# Minibinder edits against a probable 6-oxopurine nucleoside phosphorylase

The target is a probable 6-oxopurine nucleoside phosphorylase, and the binder is a 64-residue miniprotein.

Target sequence: MPRTAVIGGTGFYDMAQAALKEKKAVDTKYGRVIVSIYQAGGEEFAFLPRHSEGHTRAPHTVNYRANIMALKQLGVERIIGVCSVGSLRKHIKPGDFVLVDQFLDFTKSRPSTFFDEEGHVVHTNVTEPYCAEMRECIAEAMPLKHRLHKKGTYVCAEGPRFETAAEIRMFAALGGDVVGMTGVPECVLARELGICYACIAVVTNYAAGISDEPVSHEEVLEEMEKLRKTIQGFVIRCLPSIPEKTGCGCKDACH

Starting binder: MRIKAILPNERALFAMMERVRFIREQFIRDTGEDHFAIITIRERPDGSFNLEAVIRPLREVVPQ

Predicted structure:
């Protein structure tokens, strides 16, 4: 069983550059999740389309608890989350990648914890919500010709509508660097189960009002399609360097 | 528990997957503790499917 999983988002629904070995259906308390097992370059890994097969779930209706619990039940110890984002900063350009190191949570009603039974209160440590060891390994694997921002604050909006220009100005003023709809609670849920999590944010557009161009879902899909081979190649290059590092404190966040 | 089957088509495959769901639910009712299931599916060259299902107590992977 692979110990590393990749979660793909909008425009990233399979690993065409890897060999599909088998599919697994995982039944959890929160629902059934389909996970594909891929092989690339001697590395085996799990792949999960965040929005379900066929992209049937909007960002606020994704079953994050089922997705993360299913990976835990498969024995996954490390997750690479891949997501599309809009940029809040002119120097973070479409086609860039961001290794997220912090988040600001502006979601509203998503089930956001596994610890919701009366009498069982857990305060999970999320001062550093992303695995520093994974971020370091991923940064080292990036080809020099691609622009990688080695840190950045991910603002998670509820969606499914895009943000207003005023909301974008507020997010930028609060220290946000990129905005998306799917980074939270995914990373927190991974942390709650002691799973190392890193987020590769793929910049597909400037957020509303940052440039003169309107924000559209079609442009997000077009940019993700242009970057598809680059994203998958990058993810595959990361795999050999990640599973062997265990010096982080991610498994201790809930003590 | 472990279940192994060869299923001739997708209809039979989905029926077995639903049976695994029901068996998992029965284990939860009978024991009072949560269980998970993992169903591994491999398509064979002739279009049939290998299925292996495992049902285990959740405490084996998420300590309480």
């Amino acid at each position: 069983m692979p110990r590393t999983a990749v979660i793909g988002g909008t425009g990233f629904y399979d690993m065409a550059q890897a060999a599909l070995k088998e599919k697994k259906a995982v039944d959890t308390k929160y629902g059934r999740v389909i996970v594909s097992i891929y092989q690339a370059g001697g590395e085996e890994f799990a792949f999960l389309p965040r929005h379900s097969e066929g992209h049937t779930r909007a960002p606020h209706t994704v079953n994050y608890r089922a997705n993360i619990m299913a990976l835990k039940q498969l024995g996954v110890e490390r997750i690479i989350g891949v997501c599309s984002v809009g940029s809040l900063r002119k120097h973070i350009k479409p086609g860039d990648f961001v290794l997220v190191d912090q988040f600001l949570d502006f979601t509203k009603s998503r089930p956001s914890t596994f610890f919701d039974e009366e009498g069982h209160v857990v305060h999970t440590n999320v001062t550093e919500p992303y695995c520093a060891e994974m971020r370091e390994c991923i940064a080292e694997a990036m080809p020099l010709k691609h622009r990688l921002h080695k840190k950045g604050t991910y603002v998670c909006a509820e969606g499914p509508r895009f943000e207003t220009a005023a909301e974008i100005r507020m997010f930028a003023a609060l220290g946000g660097d990129v905005v998306g709809m799917t980074g939270v609670p995914e990373c927190v849920l991974a942390r709650e189960l002691g799973i190392c999590y890193a987020c590769i944010a793929v910049v597909t557009n400037y957020a509303a009002g940052i440039s003169d161009e309107p924000v559209s879902h079609e442009e997000v899909l077009e940019e993700m399609e242009k970057l598809r081979k680059t994203i998958q190649g990058f993810v595959i290059r990361c795999l050999p360097s990640i599973p062997e590092k265990t010096g982080c404190g991610c498994k201790d966040a809930c003590h | 528990m472990r279940i192994k089957a060869i299923l001739p088509n997708e209809r039979a495959l989905f029926a077995m997957m639903e049976r695994v769901r029901f068996i998992r639910e029965q284990f939860i009712r009978d024991t009072g503790e949560d269980h998970f299931a993992i169903i591994t599916i491999r398509e064979r060259p002739d279009g049939s499917f290998n299925l292996e299902a495992v049902i285990r107590p959740l405490r084996e992977v998420v300590p309480q």

The site comprises a target strand running from K21 to T28, nearby K29, R32 and I34, and a helix bearing M69, K72, Q73 and L74. The binder's second strand pairs with the target strand, its helix lies by target R32, and its C-terminal loop reaches the target helix.

All structures and outcomes here are computed, so read every binding effect as a prediction. Each round edits the binder and is compared with the working design, the best so far.

## Round 1: R11K, M17I, R21H, R24K

These helix edits are predicted to be very damaging, and the variant has no reliable placement on the target. Binder R11 has no steady contact beforehand, but M17 and R21 lie by target R32, and R24 meets target D27. Branched isoleucine may fit less well than flexible methionine, though any of the edits could contribute.

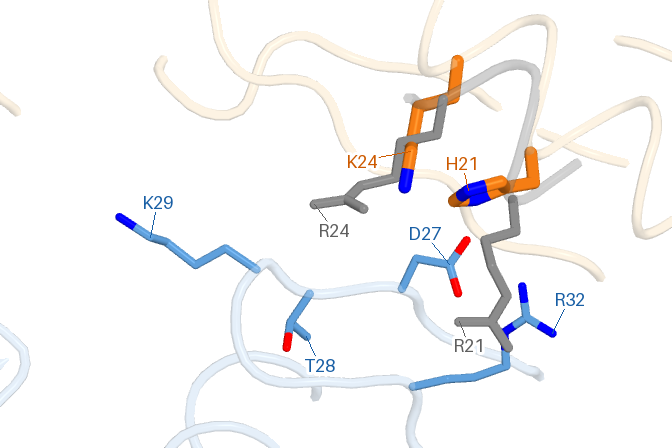
R21H and R24K near target D27, T28, K29 and R32, with old side chains gray, new ones orange and target residues blue. Dashes in these pictures mark polar contacts in a single prediction; a bond that most other predictions lack is treated as absent in the text.

## Round 2: A37L, I41A, R42G, V61A

Affinity is expected to fall sharply, and the binding mode becomes uncertain. In the working design, A37 and I41 form backbone hydrogen bonds with target D27 and K23, R42 makes a salt bridge with target E22, and loop residue V61 touches target Q73. Glycine cannot form that bridge and may loosen the strand.

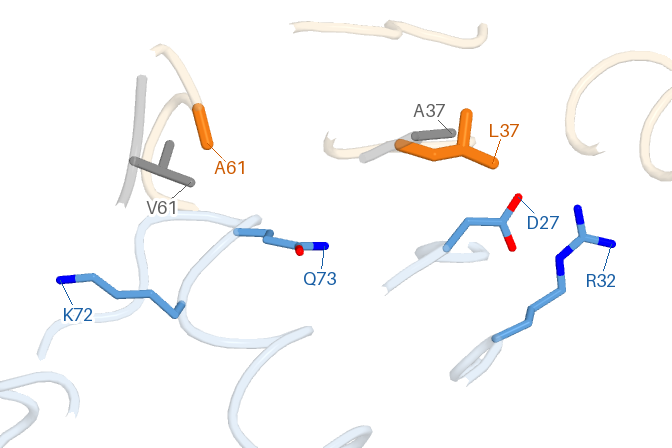
A37L and V61A, overlaid on the earlier design's pose, with target D27, R32, K72 and Q73.

## Round 3: M17F, E18D, L58K

This set is predicted to destabilize the complex severely, leaving no dependable bound model. Binder M17 and E18 both engage target R32, the latter through a salt bridge that shorter aspartate may struggle to make. L58K also puts a charge where leucine rests against target Q73.

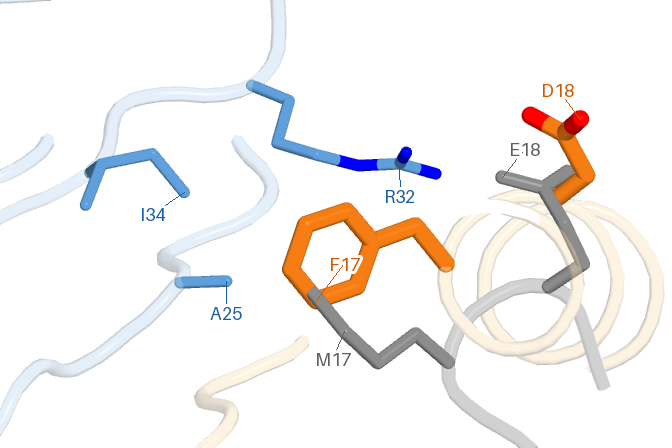
M17F and E18D with target A25, R32 and I34.

## Round 4: K4I, F14H, F22H

These edits are predicted to be tolerated, with about the same result as the working design, and are not kept. Position 4 is in the binder's first strand, and 14 and 22 are in its helix. None steadily contacts the target before or after.

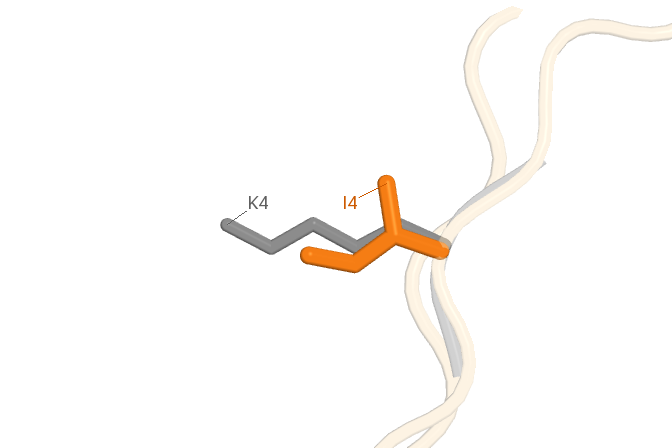
K4I, with no target residue near enough to draw.

## Round 5: I38D, I39Y, I41H, R42Y

Rewriting the pairing strand is expected to reduce affinity greatly, and no clear docking emerges. Binder I38 normally nestles against target K24 and L74, a largely nonpolar setting that probably disfavors aspartate. I39 and I41, which bond to the backbone of target A25 and K23, become aromatic, and position 42 loses its charge.

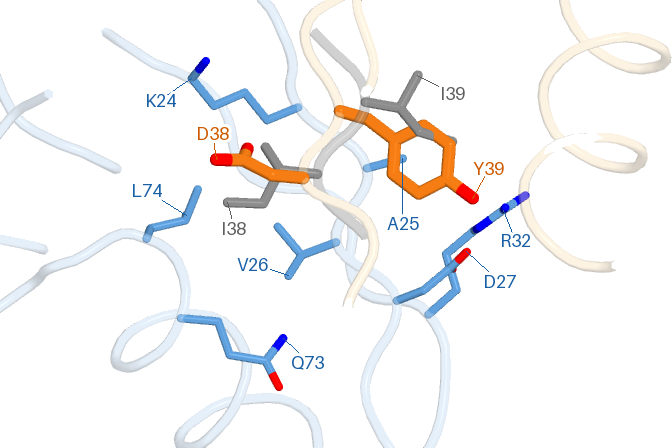
I38D and I39Y, overlaid on the earlier design's pose, with target K24, A25, V26, D27, R32, Q73 and L74.

## Round 6: D34Y, F36Y, T40H

The combination is predicted to be highly damaging, with the binder's position unresolved. Beforehand, loop residue D34 grazes target K29, F36 leans on target Q73, and T40 touches target E22 while hydrogen bonding to target K24. Histidine may be too bulky for threonine's place.

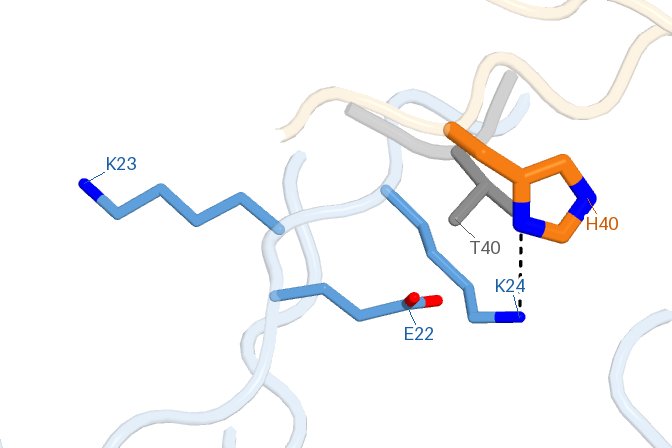
T40H with target E22, K23 and K24.

## Round 7: A5G, L7V, R21K

Together these edits are predicted to be advantageous, and the variant becomes the working design. First-strand positions 5 and 7 have no steady target contact in either form. Binder R21 sits close to the like-charged target R32, whereas lysine only brushes target D27 and R32. Reduced repulsion is a plausible explanation, although R21K is not tested alone.

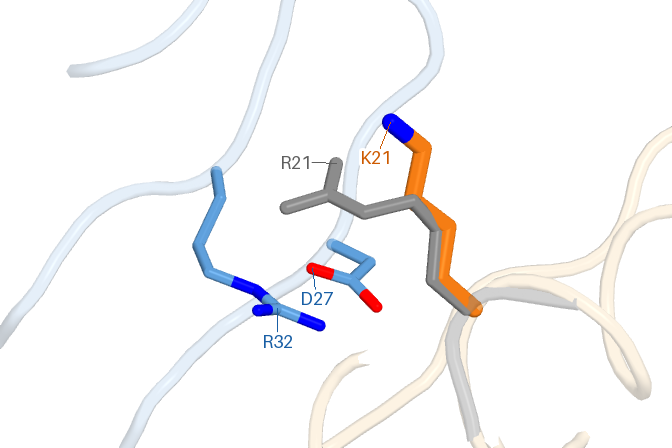
R21K with target D27 and R32.

## Round 8: I3M, K4I, A12E, F22A

This set is expected to enhance affinity, and all its edits join the working design. Neither the first-strand positions, 3 and 4, nor the helix positions, 12 and 22, steadily touch the target before or after. Contacts do not explain the gain, which may arise within the binder's own fold.

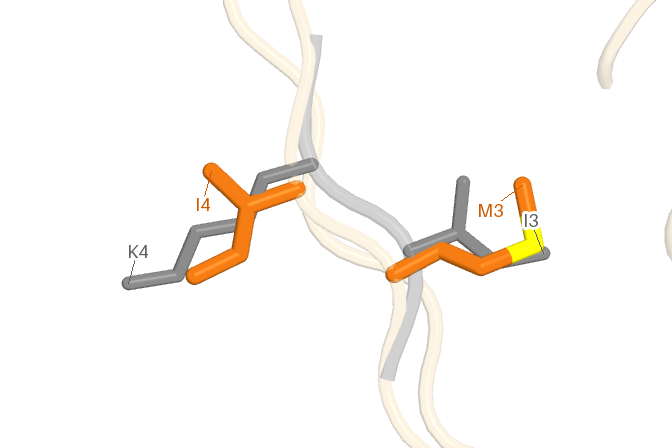
I3M and K4I, with no target residue close enough to show.

## Round 9: D34Y, T40V, V61R

A large destabilization is predicted, and the complex cannot be modeled with confidence. Valine keeps threonine's shape but lacks the hydroxyl to hydrogen bond with target K24. V61R brings a long, charged side chain to the contact with target Q73, while D34Y adds bulk by target K29.

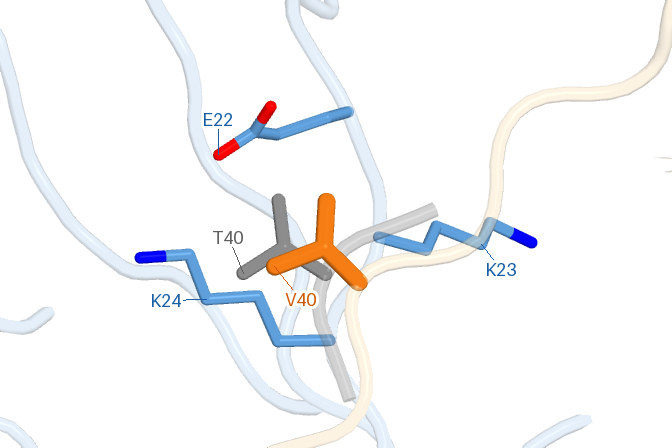
T40V with target E22, K23 and K24.

## Round 10: M17R, I41F, L58M

These edits are expected to reduce affinity substantially. Binder R17 keeps the hydrogen bond to target R32 and reaches target A25, but sets a positive charge beside R32. F41 retains its backbone bond and adds contact with target K23 and K24, and M58 still meets target Q73. Meanwhile, binder I39 and R42 lose close contact with target A25 and E22, respectively. Repulsion and a disturbed strand may outweigh the additions.

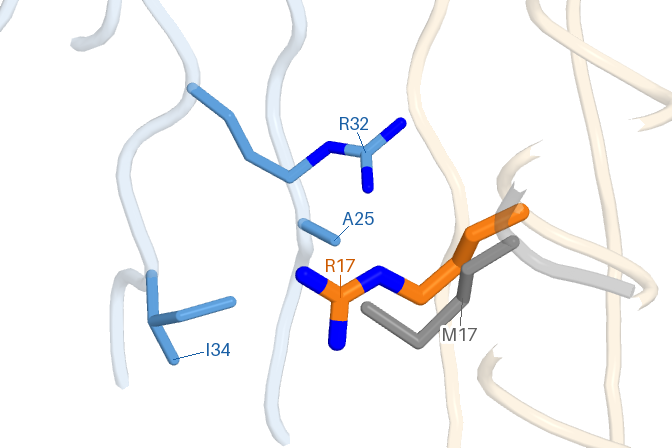
M17R with target A25, R32 and I34.

## Round 11: D34Q, F36T, T40D

The predicted effect is strongly damaging. Binder Q34 still only skims target K29, and T36 replaces the aromatic contact with target Q73 by a hydrogen bond. D40 gains a salt bridge to target K24 but lies near the negative target E22. With opposite charges as neighbors, position 40 may be better left neutral, though losing the ring at 36 could also matter.

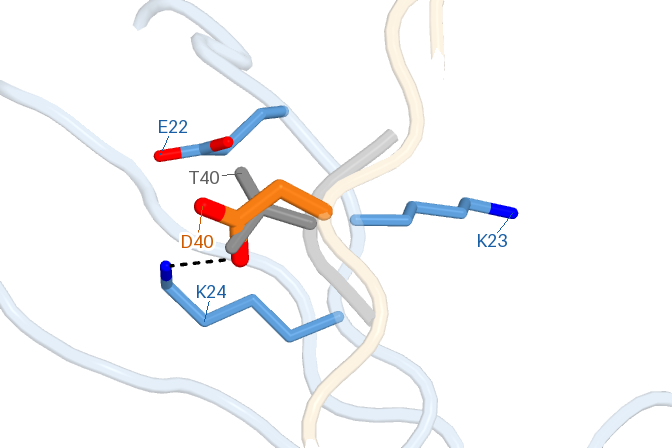
T40D with target E22, K23 and K24.

## Round 12: K21R, R24P, D34E, R42E

This variant is predicted to destabilize the complex considerably. Restored binder R21 forms a salt bridge with target D27 but again crowds target R32. P24, E34 and E42 make no steady target contacts, so the bridge to target E22 is gone, and binder A37 and I39 fit less closely against the target strand. Proline may also distort the helix.

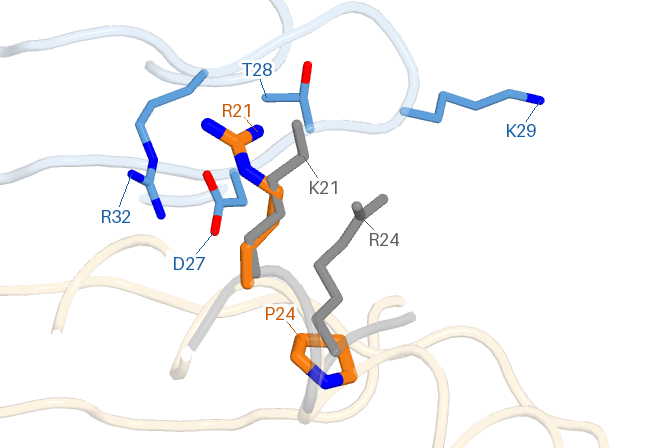
K21R and R24P with target D27, T28, K29 and R32.

## Round 13: E18M, D34Y, L58D

A steep drop in affinity is expected. Binder M18 cannot replace the salt bridge with target R32 and hardly reaches it. Y34 now lies against target T28 and K29, hydrogen bonding to the latter's backbone, and D58 trades its nonpolar contact with target Q73 for a hydrogen bond. Binder P63 meets target F115, while V62 leaves target K72. The additions apparently fail to offset the losses.

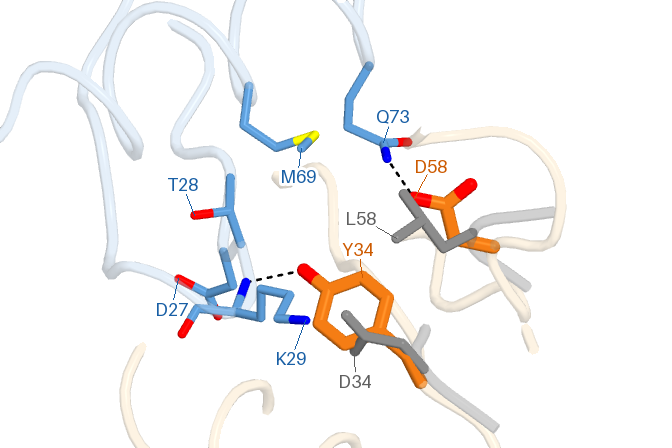
D34Y and L58D with target D27, T28, K29, M69 and Q73.

## Round 14: M17E, D34W, I38Y

These edits are predicted to be very damaging. Binder E17 forms a salt bridge with target R32, but E18 loses its own, so the bridge merely moves. W34 rests on target K29, and Y38 keeps target L74 while exchanging K24 for V26. Binder A37 and I39 lose side-chain contact with the target strand, perhaps because tyrosine alters the fit.

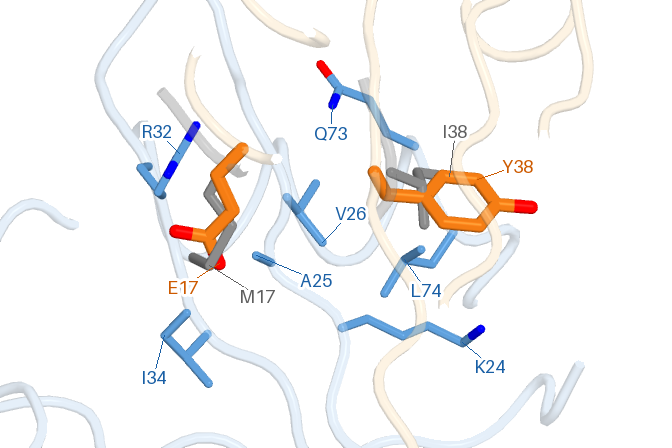
I38Y and M17E with target K24, A25, V26, R32, I34, Q73 and L74.

## Round 15: F36Y, A37L, L58K

Severe destabilization is predicted, with no trustworthy bound arrangement. The edits make both F36 and L58 more polar where they meet target Q73. Leucine may also be too large for the space binder A37 fills beside target D27.

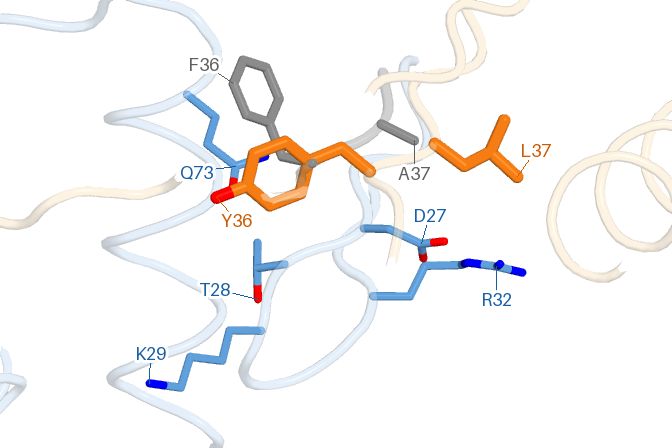
A37L and F36Y with target D27, T28, K29, R32 and Q73.

## Round 16: K21L, I41V, R42K

This set is expected to reduce affinity markedly. Binder L21 settles against target D27, and V41 preserves the backbone bond to target K23. K42, however, only grazes target K21 and E22 and forms no salt bridge. Arginine's longer reach and broad charged tip may matter here.

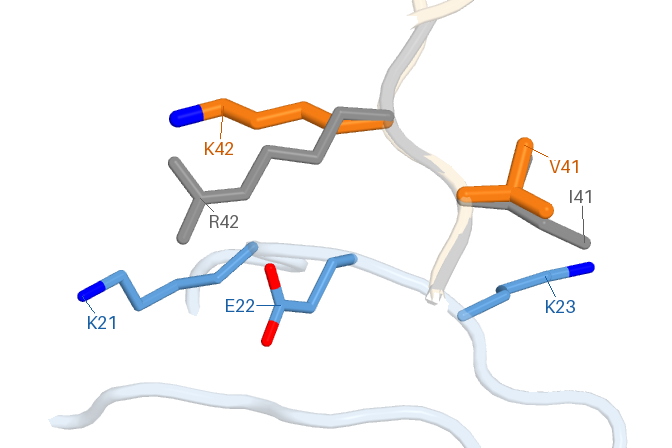
I41V and R42K with target K21, E22 and K23.

## Round 17: E18R, A37I, V61Q

The edits are predicted to be highly damaging, and the binder finds no well-defined position. E18R reverses the charge that pairs with target R32, probably turning attraction into repulsion. A37I adds bulk beside target D27, and V61Q makes the contact with target Q73 polar.

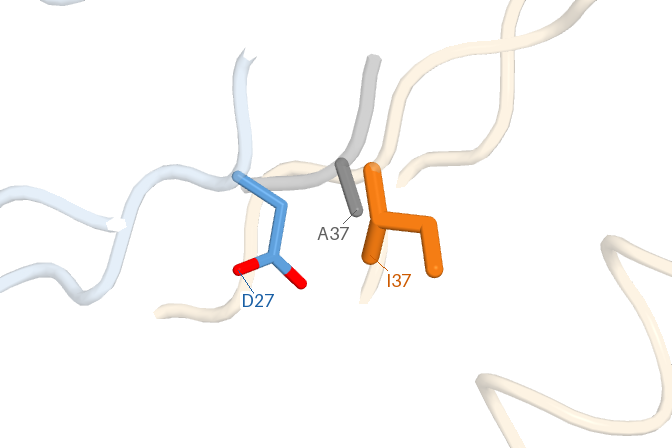
A37I with target D27.

## Round 18: M17F, E18Q, I41A, R42S

Affinity is expected to fall greatly, and the bound geometry is uncertain. Neutral Q18 and S42 cannot make the salt bridges to target R32 and E22. Phenylalanine also puts a rigid ring by target R32, and alanine at 41 favors a strand less than isoleucine does.

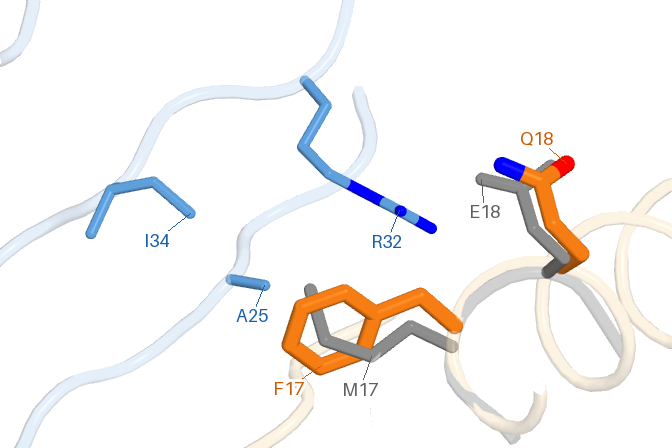
M17F and E18Q with target A25, R32 and I34.

## The final design

The best design is the round 8 variant, carrying I3M, K4I, A5G, L7V, A12E, R21K and F22A. It is predicted to bind better than the start, through a confidently modeled interface that retains nearly all the original contacts.

Final binder: MRMIGIVPNERELFAMMERVKAIREQFIRDTGEDHFAIITIRERPDGSFNLEAVIRPLREVVPQ

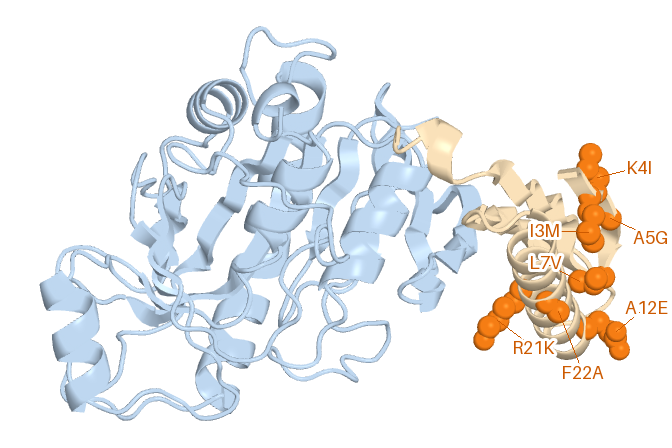
The final complex, with the target pale blue, the binder pale orange and side chains that differ from the start as orange spheres.

## What the predictions favor at this site

Every round combines edits, so individual preferences are inferences. The predictions favor preserving the strand pairing of binder A37, I39 and I41 with target D27, A25 and K23. That suggests a small side chain at 37 and isoleucine at 39 and 41, with aliphatic I38 against target K24 and L74 and neutral, hydrogen-bonding T40 between target E22 and K24.

They also favor salt bridges from binder R42 to target E22 and from binder E18 to target R32, with flexible, uncharged M17 alongside. Nonpolar F36, L58 and V61 cover target Q73, and V62, which is never edited, meets target M69 and K72.

The predictions argue against arginine at binder 17, 18 or 21 near target R32, extra bulk in the pairing strand, and polar replacements around target Q73. Added contacts from binder position 34 do not rescue any variant. The predicted gains come from sets that leave the main contacts intact, changing positions off the interface and, in one case, placing lysine at 21 on its rim.